Designing a nanobody against a Neisseriaceae ASCH domain

How do you hold on to a surface where oily side chains, bare backbone and charges of both signs lie close together? Covering the oily parts is usually rewarding, but any polar group buried along the way gives up its water and needs a new partner. That is the problem posed by this site on an ASCH domain from Neisseriaceae. All the structures and binding effects we will discuss are predicted by computation, with no laboratory measurement behind them.

Here is the target: MKLRPILFSTPMVQAILRGQKTQTRRIVKPQPTGGLRTSPFTQTGYEDKHGYPLKPCPYGYEGDQLWVRETYTKTENGILYKADNPRIEGIKWKSPIFMPRQYSRIILNIKEIRVQRLEQISRDDAHDEGFNCRADFFALFHKLNPDAPENPFVWVIHFN

And here is our starting nanobody: QVQLVESGGGLVQPGGSLRLSCAASRSISGKYIVGWYRQAPGKERESVASHGSDGTTKYADSVKGRFTISRDNAKNTVYLQMNSLKPEDTAVYYCTTLYESEFRISWGQGTQVTVSS

The predicted pose of the binder on its target:
Amino acid sequence: MKLRPILFSTPMVQAILRGQKTQTRRIVKPQPTGGLRTSPFTQTGYEDKHGYPLKPCPYGYEGDQLWVRETYTKTENGILYKADNPRIEGIKWKSPIFMPRQYSRIILNIKEIRVQRLEQISRDDAHDEGFNCRADFFALFHKLNPDAPENPFVWVIHFN
Amino acid sequence: QVQLVESGGGLVQPGGSLRLSCAASRSISGKYIVGWYRQAPGKERESVASHGSDGTTKYADSVKGRFTISRDNAKNTVYLQMNSLKPEDTAVYYCTTLYESEFRISWGQGTQVTVSS
Repeated sequence: MKLRPILFSTPMVQAILRGQKTQTRRIVKPQPTGGLRTSPFTQTGYEDKHGYPLKPCPYGYEGDQLWVRETYTKTENGILYKADNPRIEGIKWKSPIFMPRQYSRIILNIKEIRVQRLEQISRDDAHDEGFNCRADFFALFHKLNPDAPENPFVWVIHFN
Repeated sequence: QVQLVESGGGLVQPGGSLRLSCAASRSISGKYIVGWYRQAPGKERESVASHGSDGTTKYADSVKGRFTISRDNAKNTVYLQMNSLKPEDTAVYYCTTLYESEFRISWGQGTQVTVSS
């Protein structure tokens, strides 16, 4: 069992805390060429159509854990999280990238990791991603991954 | 989603044998490839053995002739017979299923095998 960091924006942290968000999709890098097939002697069980193995998911395997990096600030009285305090003004919030492990309060347990095409996301999956609809999910995904193909392969990480 | 539970791991002396079992939560007959992976401390997870839906078996070179994978579709169970165990076989062993027509792998929770004097 290994513990790895994962970054979430404030709205996604809020979705996790209210119990809505139980999935996250992260682009496969590098993208497989020509599609995917099963390959039981690669580390991941997959290879592209040219025989190049798919690299392991950077977030680990089923049974591993994730510690969440979220927008925060340190005060003399402790740590404030933007997810709990979205309306407080006059605070200089720090990026999730800079959060050290000791300030993280959310541990996620990986229940399943699979690979799918981005467009295979269902309406229910989009809800479990923390969105109201598939269109809102696609808009944010492509904003965060501007160089990605239109319908890339993604790691689908299920957590609780 | 297939849930998998491994059992049969433990501590064994070099040259000894263990039989690992993996119970599946649903039928593994048909188009499932079943297999065993292992992960030693500080190392990457590696494939050990696979059993295709057509009955074809494959093994990592490091275990050929010593390990045998089998399945009992009526019991939804996968086995790994491990003979002539070596200290290098010490690892957590994971059962897997792979549905041939989908990009979906299921993993068990793992069972520890320790080969030590």

Residues are numbered sequentially along each chain, not by an antibody scheme. At the start, binder Tyr37, Glu44, Ser47, Ser50 and Lys58 meet the target loop from Pro40 to Gln43. Binder Arg45 and Trp107 rest on target Tyr61, while the binder's CDR3 loop reaches target Leu36, Thr38 and Tyr46. We compare each mutant with the best design so far, the incumbent.

1. We begin in CDR3 with Ile105Val, which removes one carbon from a side chain that only grazes target Thr44, Tyr46, Glu62 and Ile113. The modelled interaction is essentially unchanged, and the starting design stays. The mutant's pose is too uncertain to read, but that carbon seems to matter little in this setting.

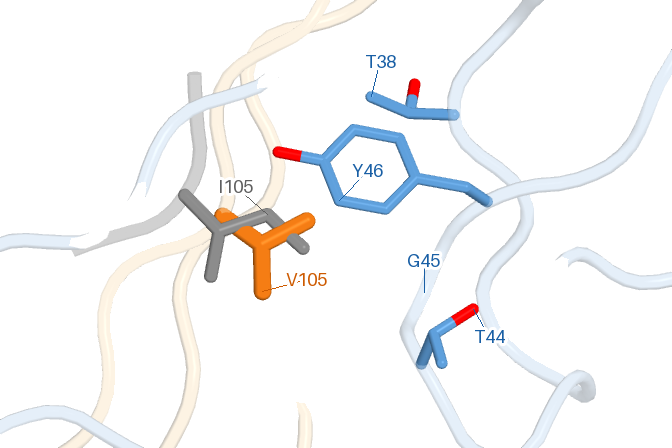
Ile105Val near target Thr38, Thr44, Gly45 and Tyr46, with the old side chain gray, the new one orange and target residues blue, as in all the close-ups. The close-ups each come from a single predicted structure, whose polar contacts are dashed; the description keeps to bonds found in a majority of the models.

2. Next door, Arg104Trp replaces an arginine that hydrogen-bonds through its backbone to target Tyr46 and holds its charge near another positive residue, target Arg114. The modelled interaction weakens, and no reliable pose emerges. Any relief from charge repulsion is apparently outweighed, perhaps because a rigid indole suits this charged patch poorly.

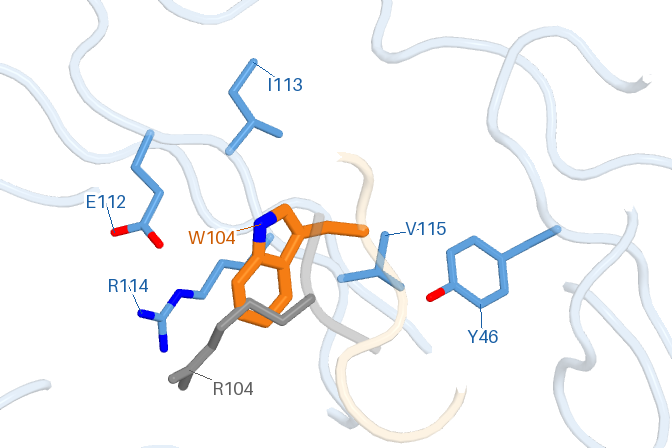
Arg104Trp with target Tyr46 and Glu112 through Val115.

3. In CDR2, Lys58Ile changes a lysine that lies against target Phe41. The modelled interaction holds about level, so the edit is not kept. Isoleucine still contacts Phe41. Elsewhere, binder Tyr37 trades a hydrogen bond to the backbone of target Pro40 for one to that of Gly45, and binder Tyr99 gains a backbone bond to target Tyr46. Making position 58 oilier brings no evident benefit.

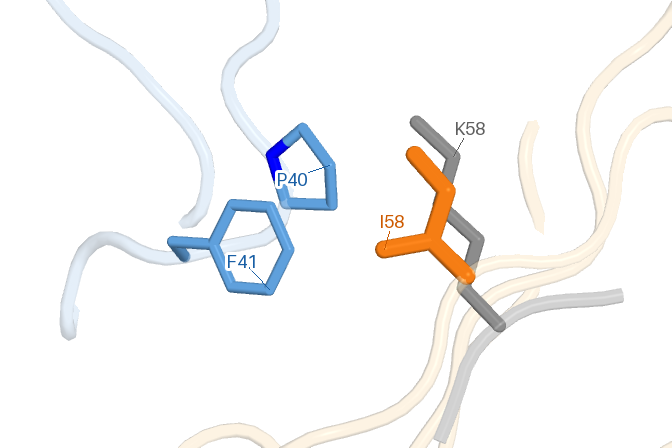
Lys58Ile beside target Pro40 and Phe41.

4. Tyr59His alters the neighbouring binder residue, which only brushes target Phe41. We see no real change in the modelled interaction, and the incumbent stands. The histidine cannot be placed with confidence, but the result fits a position on the margin of the interface.

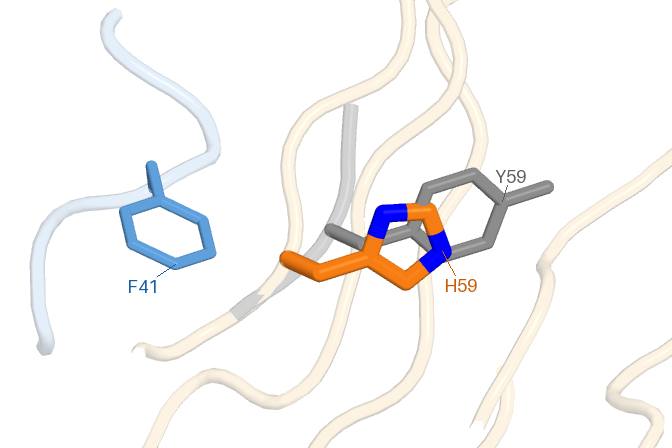
Tyr59His near target Phe41.

5. Now take Lys58Phe/Phe103Val. The lysine rests on target Phe41, and the CDR3 phenylalanine on target Leu36 and Tyr46. Together the edits weaken the modelled interaction and leave the pose uncertain. Valine may be too short to reach that hydrophobic patch, or a ring may fit badly at 58; we cannot separate the two.

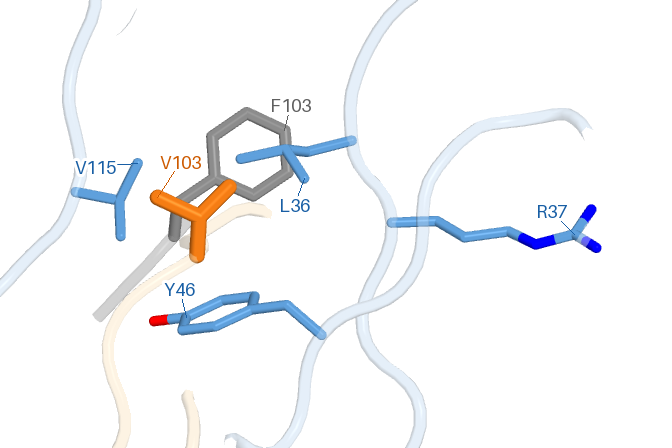
Phe103Val, overlaid on the earlier design's pose, with target Leu36, Arg37, Tyr46 and Val115.

6. Leu98Val shortens a CDR3 side chain that sits against target Thr38. The modelled interaction comes out weaker, without a dependable pose. A plausible reading is that this position needs more hydrophobic reach than valine offers.

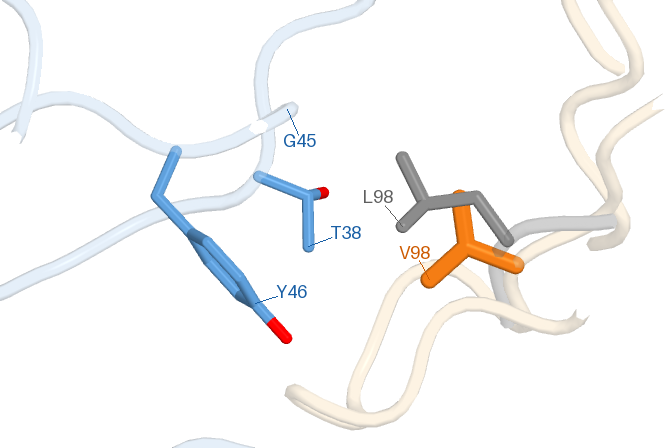
Leu98Val with target Thr38, Gly45 and Tyr46.

7. Over in CDR1, Ile33Asp puts a negative charge in place of an isoleucine that just skims target Thr38. The modelled interaction gets stronger, and this mutant becomes the incumbent. The aspartate itself only grazes target Pro40, and the larger changes are in CDR3. Binder Leu98 gains contact with target Ser39, and binder Glu100 with target Arg37. Binder Phe103 swaps its packing on target Tyr46 for Phe153, while binder Arg104 loses its backbone bond to Tyr46. The benefit may come from CDR3 settling differently, though the contacts do not tell us why aspartate would cause that.

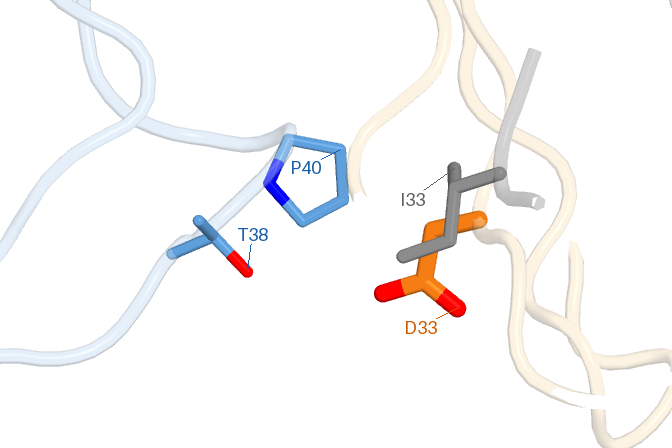
Ile33Asp near target Thr38 and Pro40.

8. With Asp33 in place, we try Ser50Val/Lys58Leu in CDR2, where the serine touches target Pro40 and the lysine Phe41. The pair gives a weaker modelled interaction and no trustworthy pose. Oily residues look like a natural match for proline and phenylalanine, but one or both may crowd the loop.

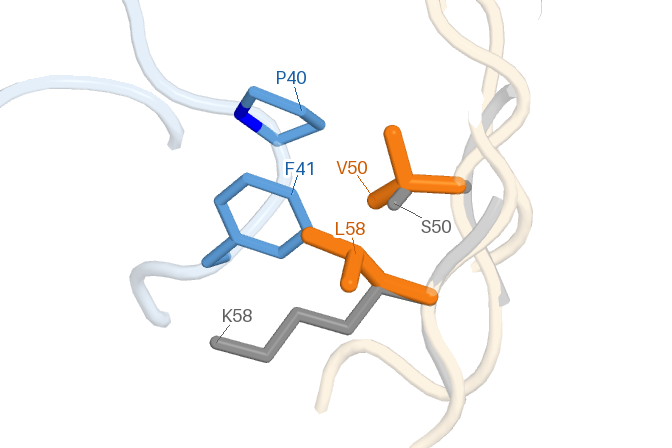
Ser50Val/Lys58Leu, overlaid on the earlier design's pose, beside target Pro40 and Phe41.

9. Arg104Lys keeps the positive charge of a residue that now forms a salt bridge with target Glu112 and lies against Arg114. The modelled interaction becomes far weaker, and the pose is unresolved. Charge alone is evidently insufficient. Arginine's flat guanidinium group can bond to a carboxylate while stacking on another arginine, a combination that neither lysine nor tryptophan offers, and this may be what the position needs.

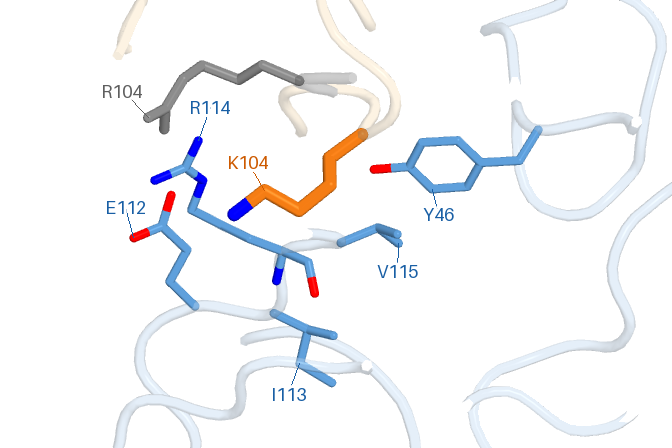
Arg104Lys with target Tyr46 and Glu112 through Val115.

10. We return to Ile105Val, this time with the isoleucine nestled against target Gly45 and Tyr46. The modelled interaction strengthens, and Val105 joins Asp33 in the incumbent. Valine keeps both contacts and adds a backbone hydrogen bond to Tyr46, perhaps because a smaller side chain lets the main chain approach more closely. The same edit was neutral before Asp33 arrived, so its value depends on its surroundings.

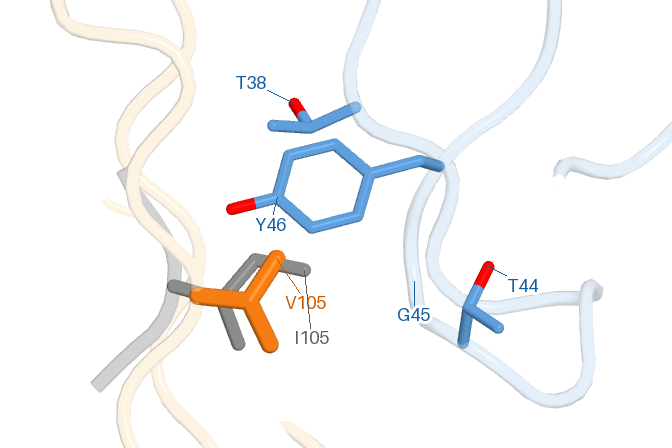
Ile105Val with target Thr38, Thr44, Gly45 and Tyr46.

11. Phe103Leu removes a binder ring that contacts target Leu36 and Phe153, at a residue whose backbone bonds to target Tyr46. The modelled interaction is much stronger, and we carry Leu103 forward. Leucine keeps Leu36 and the backbone bond, and touches target Arg37 in place of Phe153. Binder Trp107 regains a backbone bond to target Glu62, although binder Glu100 loses its hydrogen bonds to target Thr38. Leucine probably fits this patch more comfortably than the ring does, while retaining reach that valine lacks.

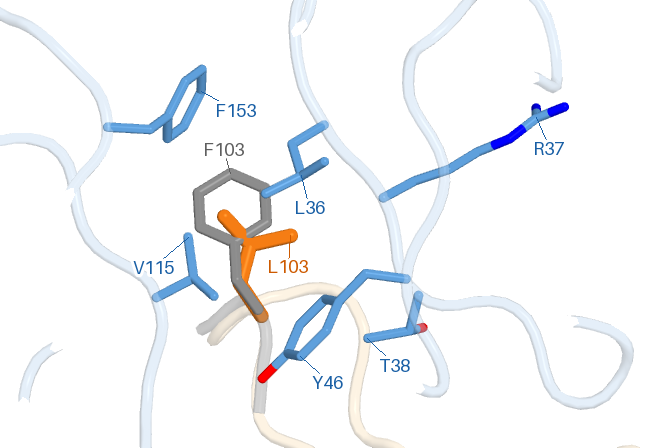
Phe103Leu among target Leu36, Arg37, Thr38, Tyr46, Val115 and Phe153.

12. Leu98Ile/Glu100His changes two CDR3 residues. The leucine now covers target Thr38, Ser39, Pro40 and Gly45, and the glutamate rests on target Arg37. There is little to choose between the modelled interactions of mutant and incumbent, so neither edit is kept. Isoleucine retains only Thr38 and Pro40, while histidine touches Thr38 and hydrogen-bonds to it. A loss at one position may offset a gain at the other.

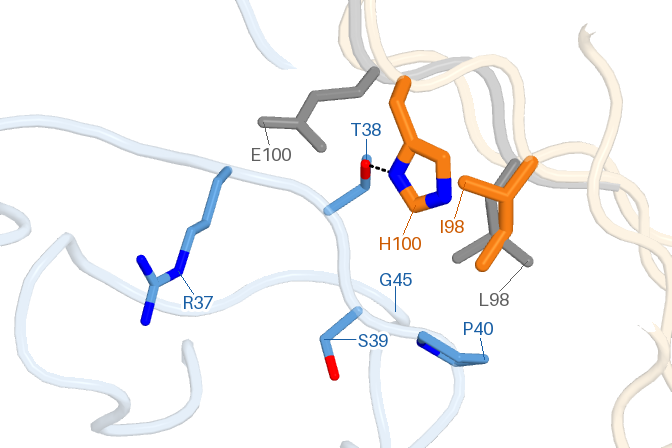
Leu98Ile/Glu100His along target Arg37 through Pro40, with Gly45.

13. Lys58Met offers target Phe41 a flexible, uncharged chain in place of the binder lysine that lies against it. The modelled interaction weakens sharply, and no pose can be assigned with confidence. Lost charge is not a sufficient explanation, since isoleucine was tolerated here in the starting design. The contacts leave this result unexplained.

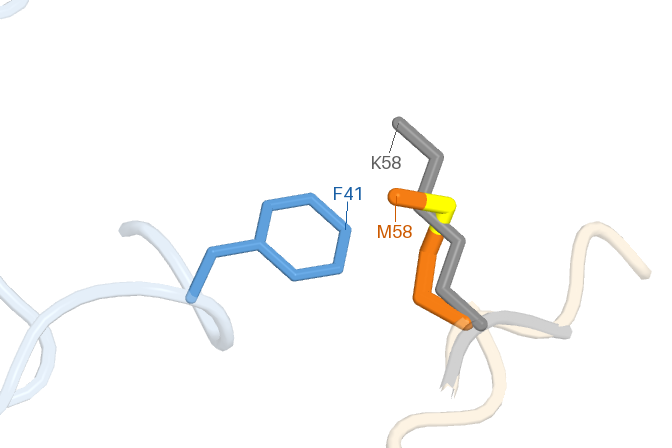
Lys58Met, overlaid on the earlier design's pose, beside target Phe41.

14. Tyr99Ser/Ser106Arg alters two lightly engaged CDR3 residues: the tyrosine brushes target Thr38, and the serine target Glu62. The result is a stronger modelled interaction, and both edits enter the incumbent. Ser99 remains peripheral, while Arg106 forms salt bridges with target Glu62 and Glu112 and lies against the latter. Binder Leu103 also picks up target Tyr46, and binder Gln1 loses contact with target Glu112. A long cation between two acids is an attractive explanation, but neither edit is tested alone.

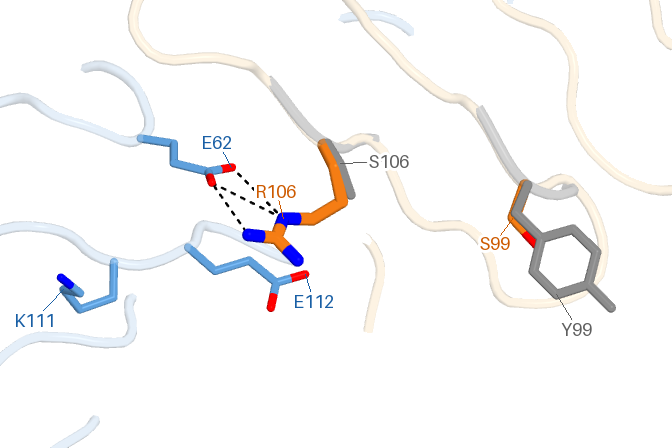
Tyr99Ser/Ser106Arg with target Glu62, Lys111 and Glu112.

15. Leu98Asn puts a polar amide of similar size where the binder leucine spans target Thr38, Ser39, Pro40 and Gly45. This weakens the modelled interaction. Asparagine keeps Thr38 and hydrogen-bonds to the backbone of Ser39, but loses Pro40 and Gly45. The new bond probably cannot repay the lost packing and the cost of stripping water from an amide.

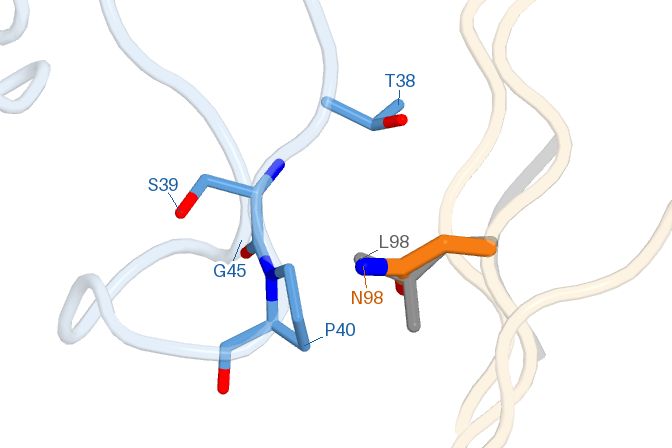
Leu98Asn with target Thr38, Ser39, Pro40 and Gly45.

16. Glu102Trp replaces a CDR3 glutamate whose backbone hydrogen-bonds to target Arg114. The modelled interaction gets weaker. Tryptophan finds no stable contact with the target, and binder Arg106 loses its salt bridge to target Glu112. The bulky ring may disturb the loop, and removing a negative charge near Arg114 could add to the cost.

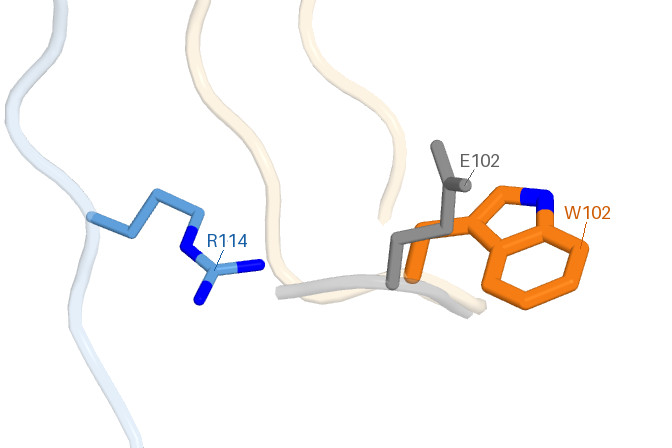
Glu102Trp near target Arg114.

Our best design is therefore mutant 14, which carries Ile33Asp/Tyr99Ser/Phe103Leu/Ile105Val/Ser106Arg. Its modelled interaction is far stronger than that of the start, and its interface is confidently predicted.

Here is its sequence: QVQLVESGGGLVQPGGSLRLSCAASRSISGKYDVGWYRQAPGKERESVASHGSDGTTKYADSVKGRFTISRDNAKNTVYLQMNSLKPEDTAVYYCTTLSESELRVRWGQGTQVTVSS

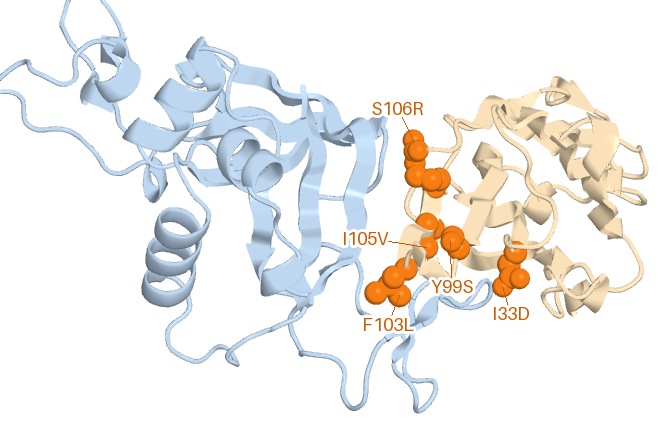
The final complex, with the target pale blue, the binder pale orange and the side chains that differ from the start as orange spheres.

So what does this target want? Along its hydrophobic stretch, the predictions favor medium-sized aliphatic side chains: binder Leu98 over target Thr38 to Pro40, Leu103 against target Leu36, Arg37 and Tyr46, and Val105 against target Gly45 and Tyr46. The last two also bond to Tyr46 through their backbones. At the charged end, they favor arginine at binder 104, between target Glu112 and Arg114, with Glu102 retained nearby. Arg106 adds bridges to target Glu62 and Glu112, though its support comes only in company with Ser99. Asp33 is favored too, apparently indirectly.

Around that core, the preferred design keeps binder Tyr37, Glu44, Ser47, Ser50 and Lys58 on the target's Pro40 to Gln43 loop, and binder Arg45 and Trp107 on target Tyr61. The predictions argue against valine or asparagine at binder 98, tryptophan at 102 or 104, and lysine at 104. They also give no encouragement to making CDR2 oilier, particularly with methionine at 58.